Mutations in a nanobody designed against a bacterial peptidyl-prolyl cis-trans isomerase

Target, a bacterial peptidyl-prolyl cis-trans isomerase: MTAATSGDSVRIHYTGTLADGTVFDSSEGREPLEFKLGSGMVIKGFDDGVTGMAVGEKKTVTIPCADAYGEFQPEMVQDVPRAQIPAEIPVEAGLVLQMQSPDGHVMPVKIVKFDDQTVTLDANHDLAGKDLTFALELVSINGTSECGTDGEGGGCGCC

Starting nanobody, numbered sequentially along the chain: QVQLVESGGGLVQAGGSLRLSCTASGRTSTLYSMAWFRQAPGKERDRVSAINLVLGYTWYHDSVKGRFTISRDNAKNTVYLQMNSLKPEDTAVYYCAAEDYTTDYPPVLYPYWGQGTQVTVSS

Folding the sequences together gives this model.
């Protein structure tokens, strides 16, 4: 019984849902996500959820926001004068804009609300403060070797 | 597309100070935060500090608050970690990582990593 452990390179399929059942992302129809367990590359709750899975295992985990994209941060919601929004942009709640620093870095921000004088912008990650549910399917563990003792598609020993 | 290079690691006595640097190069315009992680022998890799490259907010793990300061020089695409009042338990490999808002798989938080720099704090 081989289980995924820290340091393994894993390939995983997932479907992520919010508490209301809304799908926010899925690997269905794409290549599985590949990453090294314990590397810090993925959100902690996802890493923890995959750890210990066997190849072919399907598992559903619910991840608190602290182990996902973090708590909602009220300080990342700021009011700006409406005059600072380019006139060609149709100001509406839910519209996503790109905010640019003087040094050329950009990030998405969302209009939360507005009036004649002010636009309220939210720079939080869309999933900040949200608990996430992932349906997981472990596709492969690199430690179980695709290049092994018999050369089936791996090329090892085929020479 | 993005390369991260750390520098400034080394050996220091307890109570001493060290400054780490991480310089980003390549397609950096979509990076919106950078972070320092550390991994001590036998431990999981943990985030130590982070900085938002657009808004400038900072975050610190409780174990380093008041001792470590993250800062950046946007003109040089460089992030610094000033480490003061160092303790033997701060001994680890320190990694620079970067968050990119254009990642293809949302569970990926830090697609870019440096090779790491060793920090050793002797008593």
């Amino acid at each position: 019984m081989t289980a995924a452990t820290s340091g393994d390179s894993v390939r995983i399929h997932y479907t992520g849902t919010l508490a209301d059942g809304t799908v926010f992302d899925s690997s269905e129809g794409r290549e599985p996500l590949e990453f090294k367990l314990g590397s810090g590359m993925v959100i902690k709750g996802f890493d923890d959820g995959v750890t210990g899975m066997a190849v072919g295992e399907k598992k559903t985990v619910t991840i608190p926001c602290a182990d996902a994209y973090g708590e909602f941060q009220p300080e990342m919601v700021q009011d700006v004068p409406r005059a600072q929004i380019p006139a060609e942009i149709p100001v509406e709640a839910g519209l996503v804009l790109q905010m640019q620093s003087p040094d050329g870095h950009v990030m998405p921000v969302k209009i939360v609300k507005f009036d004649d004088q002010t636009v309220t912008l939210d720079a939080n990650h869309d999933l900040a403060g949200k608990d996430l549910t992932f349906a997981l399917e472990l596709v492969s563990i690199n430690g179980t070797s695709e290049c092994g003792t018999d050369g089936e598609g791996g090329g090892c020993g085929c020479c | 597309q993005v390369q991260l290079v750390e520098s400034g690691g080394g050996l220091v006595q307890a109570g001493g100070s060290l400054r780490l640097s991480c310089t980003a190069s390549g397609r950096t315009s979509t990076l919106y935060s950078m972070a320092w992680f550390r991994q001590a022998p036998g431990k999981e890799r943990d985030r130590v500090s982070a900085i938002n490259l657009v808004l400038g907010y900072t975050w610190y793990h409780d174990s380093v608050k008041g001792r470590f300061t993250i800062s950046r020089d946007n003109a040089k695409n460089t992030v610094y970690l000033q480490m003061n009042s160092l303790k033997p338990e701060d001994t680890a490999v320190y990694y620079c990582a970067a968050e990119d808002y254009t990642t293809d798989y949302p569970p990926v938080l830090y697609p870019y990593w440096g090779q790491g720099t060793q920090v050793t704090v002797s008593s």

All structures and binding effects described here are computed, and none has been measured.

(1) The sequence containing L109F and Y110E is predicted to bind the target far more loosely than the starting design. In the parent sequence, both CDR3 residues form backbone hydrogen bonds with target M41, and L109 also rests against target I43 and Y69. The candidate has no reliably modelled binding position. A bulky ring at 109 or a negative charge at 110 might disturb the backbone pairing, but the two effects cannot be separated. Neither mutation is kept.

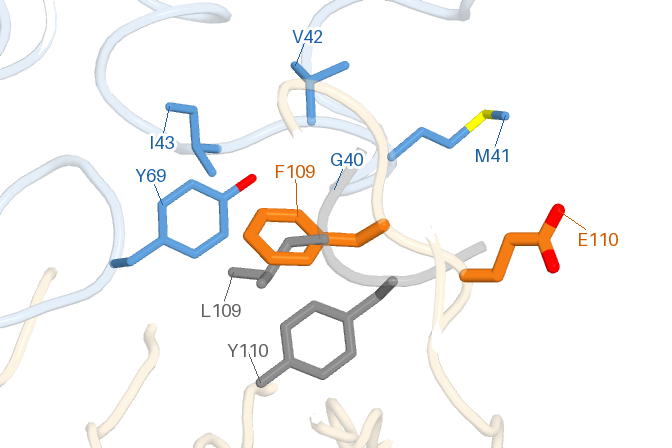
L109F and Y110E near target M41, I43 and Y69, with old side chains in gray, new ones in orange and target residues in blue. These views use one predicted model apiece and draw its polar contacts as dashes; the discussion ignores those that don't recur across predictions.

(2) The L55V, Y110L variant is predicted to engage the target much less strongly than the parent sequence. L55, in CDR2, lies against target M76 and M107, flexible sulfur-containing side chains that suit a hydrophobic partner. The shorter valine may reach them less well, while leucine removes the aromatic ring at binder position 110. The model cannot place this candidate with confidence, so neither explanation can be checked, and the parent stands.

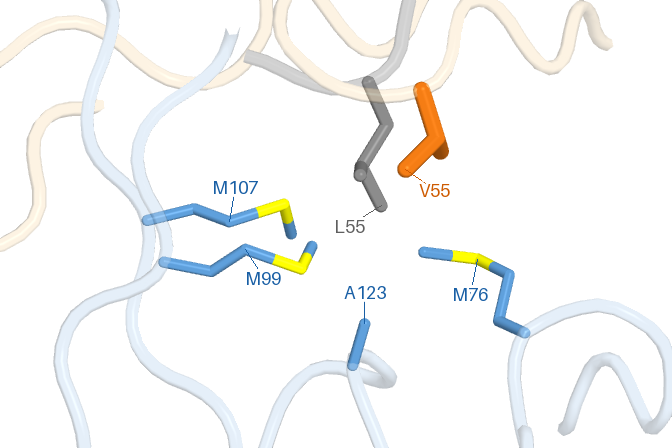
L55V with target M76, M99, M107 and A123.

(3) For P107Y with Y110N, predicted affinity falls far below that of the parent sequence. P107, in CDR3, sits in a hydrophobic pocket formed by target Y14, L33, F46 and F134, and its backbone hydrogen-bonds to that of target I43. No dependable complex emerges for the candidate. Tyrosine is plausibly too large for a site that fits the compact proline ring, although the asparagine at 110 may also contribute. Both mutations are dropped.

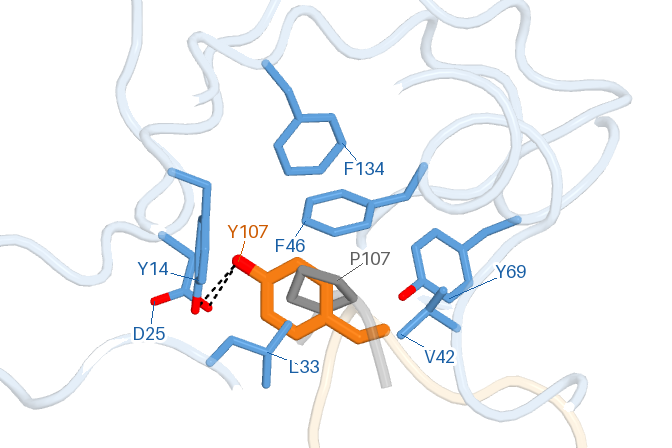
P107Y among target Y14, L33, F46, Y69 and F134.

(4) The sequence carrying P106G and L109K is expected to bind more tightly than the parent sequence. In CDR3, P106 touches target D25 and makes a backbone hydrogen bond to target Y69. Glycine keeps that bond and adds one to D25, possibly because it has the backbone NH that proline lacks. K109 preserves the pairing with target M41, and its aliphatic stem still meets target I43, though the Y69 contact lapses. Neither mutation can be credited alone, and the pair becomes the new parent sequence.

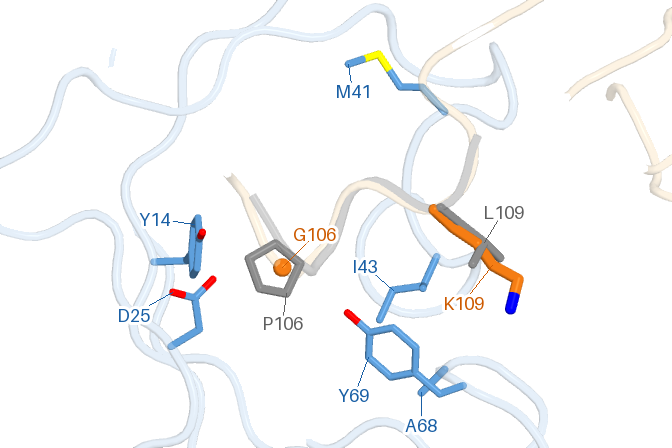
P106G and L109K with target D25, M41, I43 and Y69.

(5) The L53A variant engages the target less strongly than the parent sequence in the prediction. L53, in CDR2, leans on the ring of target H105, which alanine only grazes. As this is the sole mutation, the lost packing is the likely cause, suggesting that the position needs a side chain long enough to reach the histidine. Leucine is retained.

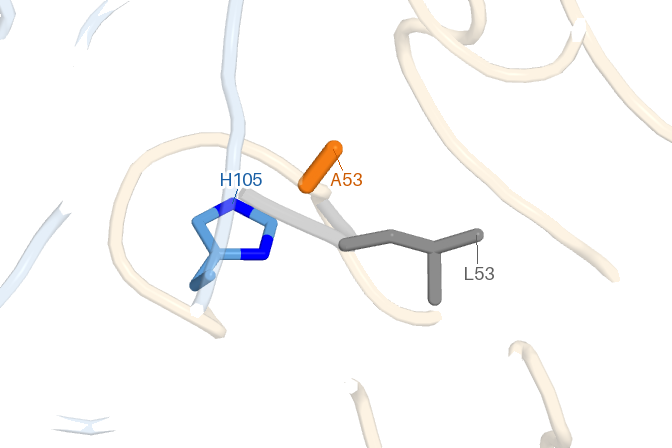
L53A beside target H105.

(6) Predicted affinity with S29N and P107L shows a large decline from the parent sequence. In CDR1, N29 keeps the serine's backbone bond to target V106. L107 keeps the proline's pocket contacts and adds packing against target V42 and I43. Nearby, however, binder D104 loses its bond to target R30, and binder Y105 lets go of target Y14 and E31. Framework E44 also approaches the like-charged target D48. Leucine may fill the pocket at the expense of the surrounding loop, though its effect is not isolated. The candidate is set aside.

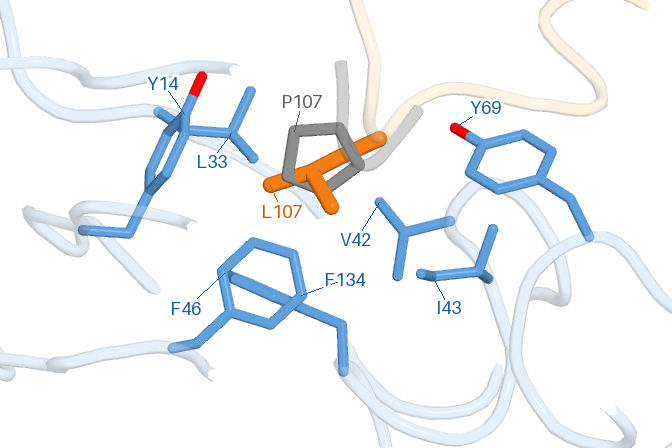
P107L with target Y14, L33, V42, I43, F46 and F134.

(7) The sequence containing P107L and V108L is modelled as binding far more loosely than the parent sequence. V108 follows the pocket proline in CDR3 and lies against target L33 and M41. Both replacements are hydrophobic, yet the candidate finds no convincing position on the target. Enlarging adjacent side chains may overcrowd the site, and the leucine at 107 is shared with candidate 6. The parent is unchanged.

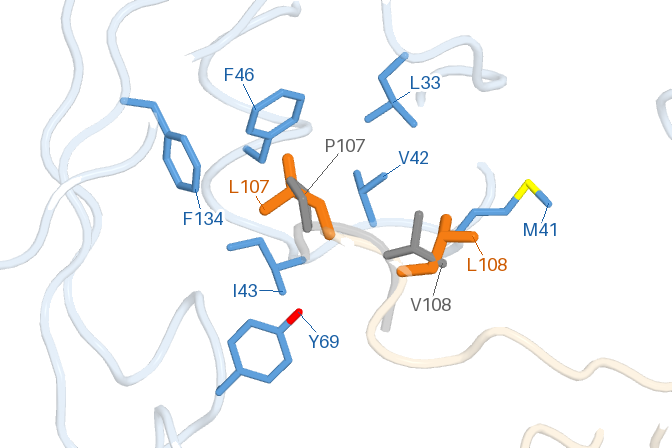
P107L and V108L near target L33, M41, I43, F46 and F134.

(8) The G106I variant is predicted to engage the target about as strongly as the parent sequence. Isoleucine preserves the glycine's backbone bonds to target D25 and Y69 and adds side-chain contact with target F24 and D25. There is evidently room for a side chain here, but the extra packing brings no computed advantage, which suggests that the backbone does the useful work. Glycine stays.

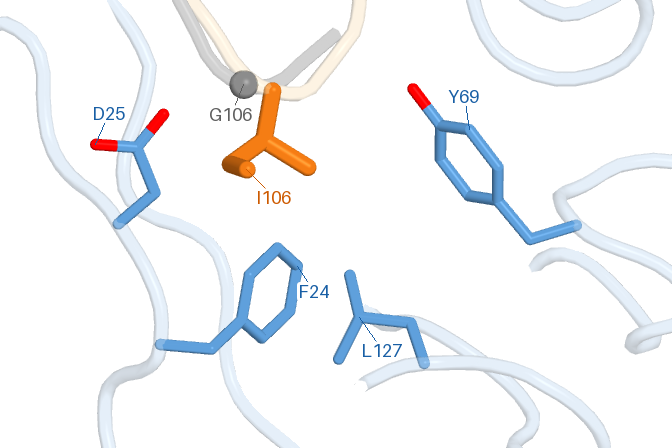
G106I with target F24, D25, Y69 and L127.

(9) With Y105D and Y110W, computed affinity declines from that of the parent sequence. Y105, in CDR3, lies against target Y14, R30 and L33 and hydrogen-bonds to the backbone of target E31. Aspartate gives up these contacts and only brushes target D25 and Y69, while binder D104 loses its bond to target R30. W110 maintains the pairing with target M41. Binder E44 gains a salt bridge to target K44 but also nears target D48. A carboxylate close to D25 may be unfavorable, although the tryptophan could share responsibility. Neither mutation is carried forward.

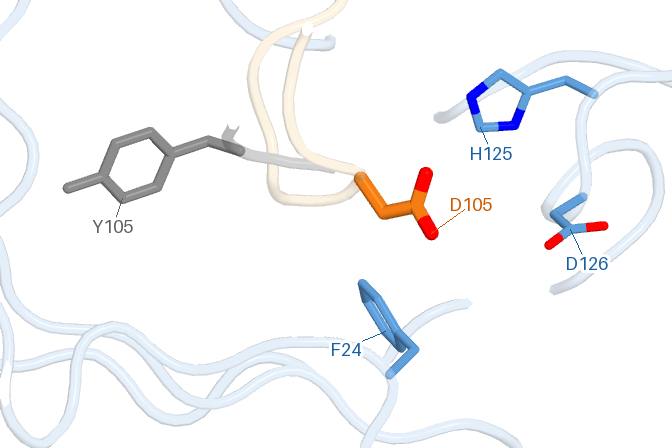
Y105D with target F24, H125 and D126, the old binder being superimposed on the new pose.

(10) The sequence bearing D104E and Y110T is predicted to bind more loosely than the parent sequence. Both CDR3 residues keep their backbone bonds, E104 to target R30 and T110 to target M41. The threonine adds a hydrogen bond to the backbone of target G40, and binder E44 forms a salt bridge with target K44. Only the contact between framework W113 and target S39 is lost, so the contacts offer no clear explanation. The parent is kept.

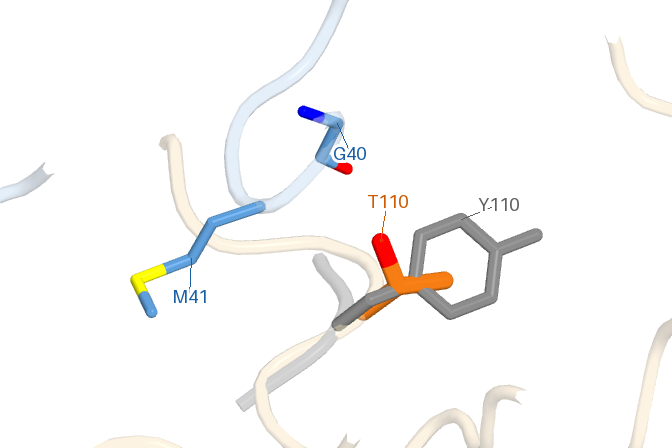
Y110T beside target G40 and M41.

(11) The Y32F, Y105F variant is expected to engage the target more strongly than the parent sequence. Each mutation removes a hydroxyl group. In CDR1, residue 32 moves from target M107 to target M76, N124 and H125. In CDR3, F105 abandons the tyrosine's contacts and scarcely reaches target D25. Binder E99 now rests on target H125, to which the backbones of binder D100 and Y101 form hydrogen bonds. This new cluster appears to outweigh the losses, which also include the binder's contacts from D104 to target R30, P107 to target L33 and W113 to target S39. The individual contributions are unresolved, and both mutations enter the parent sequence.

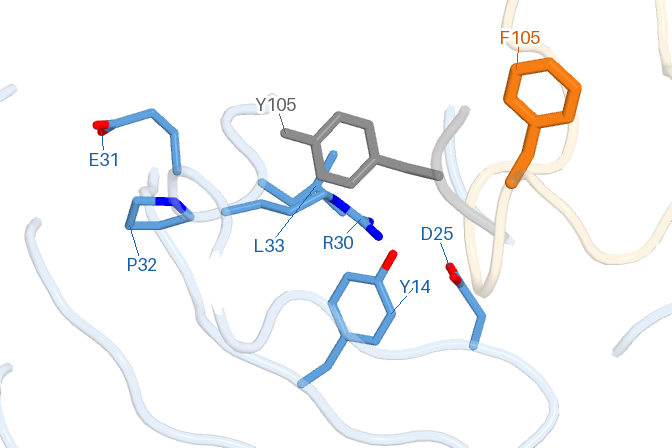
Y105F with target Y14, D25, R30, E31 and L33.

(12) Predicted affinity for E99M with G106L drops below that of the parent sequence. In CDR3, methionine does not sustain the glutamate's contact with target H125. L106 behaves like the earlier isoleucine, keeping the backbone bonds and touching target F24 and D25. The binder shifts as well: F32 leaves target M76 and N124 for M107, and binder T28 and S29 regain backbone bonds to target H105 and V106, respectively. Since isoleucine at 106 is tolerated in an earlier parent, E99M is the likelier cause, but this remains an inference. Both are discarded.

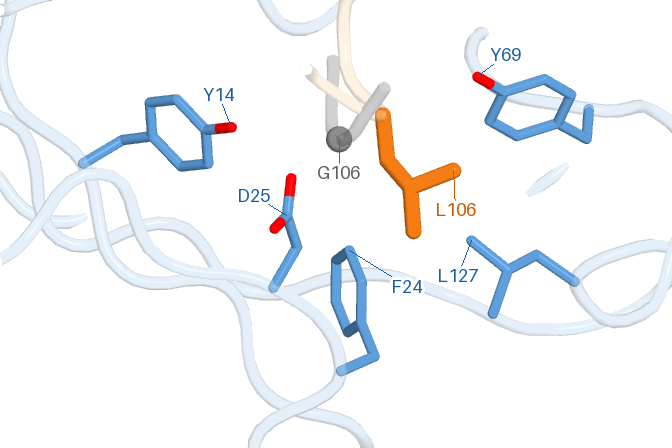
G106L with target F24, D25, Y69 and L127.

(13) The sequence containing T103S binds more tightly than the parent sequence, according to the model. T103, in CDR3, contacts target D126 and L127, whereas serine contacts target F24 and L127. Removing the methyl group may let this part of the loop settle nearer the phenylalanine. The predicted gain belongs to this mutation alone, and it joins the parent sequence.

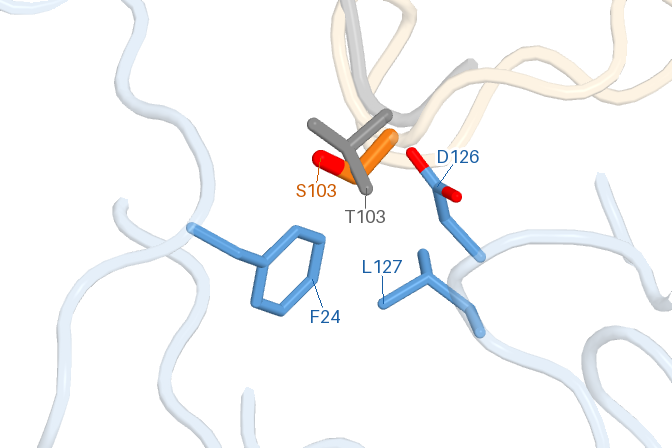
T103S with target F24, D126 and L127.

(14) The P107V variant is predicted to engage the target far less strongly than the parent sequence. Valine retains the proline's packing against target Y14, F46 and F134 and its bond to target I43, and adds a backbone bond to target D25. Around it, binder G106 loses its own bond to D25, binder S103 leaves target F24, and binder Y101 stops packing against target D126. New hydrogen bonds from binder Y57 to target E75 and from S103 to D126 do not appear to compensate. Because a residue of similar size cannot substitute, proline probably serves to shape the loop as well as to fill the pocket. It is retained.

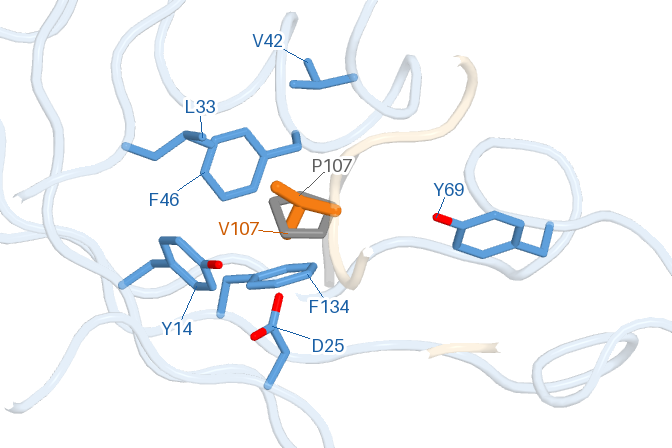
P107V among target Y14, D25, F46, Y69 and F134.

(15) For L31N with N52M, computed affinity declines sharply from that of the parent sequence. In CDR1, L31 makes a backbone hydrogen bond to target H105, whereas N31 hardly touches that residue. In CDR2, M52 packs against target M76, which the asparagine only skims. Farther away, binder Y101 loses its packing on target D126, and binder S103 loses target F24. The added methionine contact seems not to offset these losses, which cannot be assigned to either mutation alone. Neither is adopted.

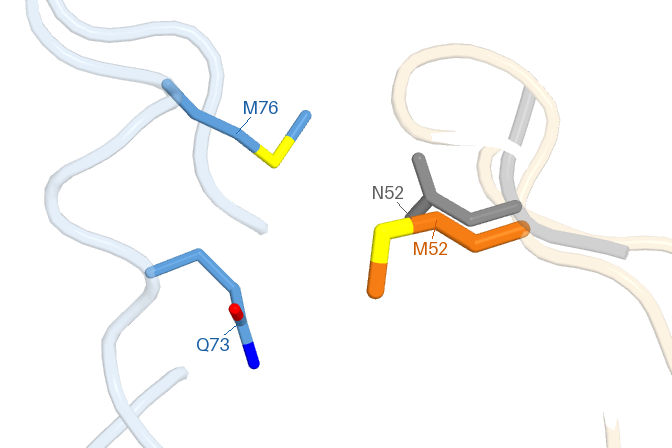
N52M beside target Q73 and M76.

The best design is candidate 13, which combines Y32F, T103S, Y105F, P106G and L109K. It has a confidently modelled interface and is predicted to bind far more tightly than the starting design.

Final sequence: QVQLVESGGGLVQAGGSLRLSCTASGRTSTLFSMAWFRQAPGKERDRVSAINLVLGYTWYHDSVKGRFTISRDNAKNTVYLQMNSLKPEDTAVYYCAAEDYTSDFGPVKYPYWGQGTQVTVSS

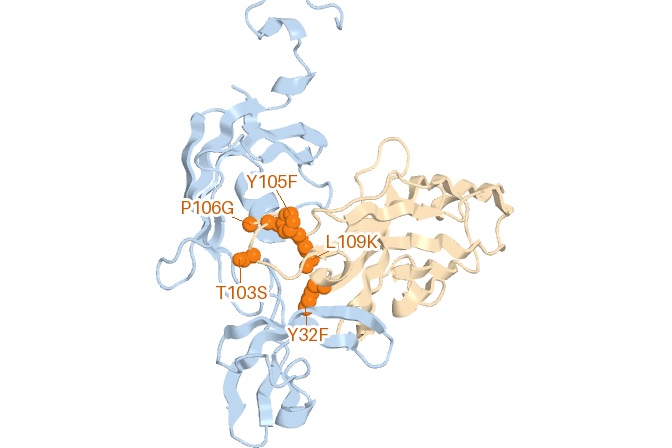
The final complex, with the target in pale blue, the binder in pale orange and the side chains that differ from the start as orange spheres.

The predictions favor a CDR3 anchored by P107 in the target's Y14, F46 and F134 pocket, with V108 against target L33 and M41, and the backbones of K109 and Y110 paired with M41. Position 106 appears to need backbone bonds to target D25 and Y69, for which glycine suffices, and position 103 does better with serine than with threonine. A further patch centers on target H125, met by binder F32, E99 and the backbones of D100 and Y101, with phenylalanine at 105 accompanying this arrangement. In CDR2, the favored side chains are hydrophobic and long enough to reach their partners, with L53 on target H105, and V54 and L55 around target M76. Binder L31 also bonds to H105, while framework R72 and N74 supply polar contacts to target D103.

The predictions argue most clearly against replacing P107 or shortening L53. Every candidate that replaces Y110 is also predicted to bind more weakly, though always alongside another mutation, so keeping tyrosine there is the cautious choice. Added packing is not in itself favored by the models, particularly when it comes with the loss of neighboring CDR3 contacts.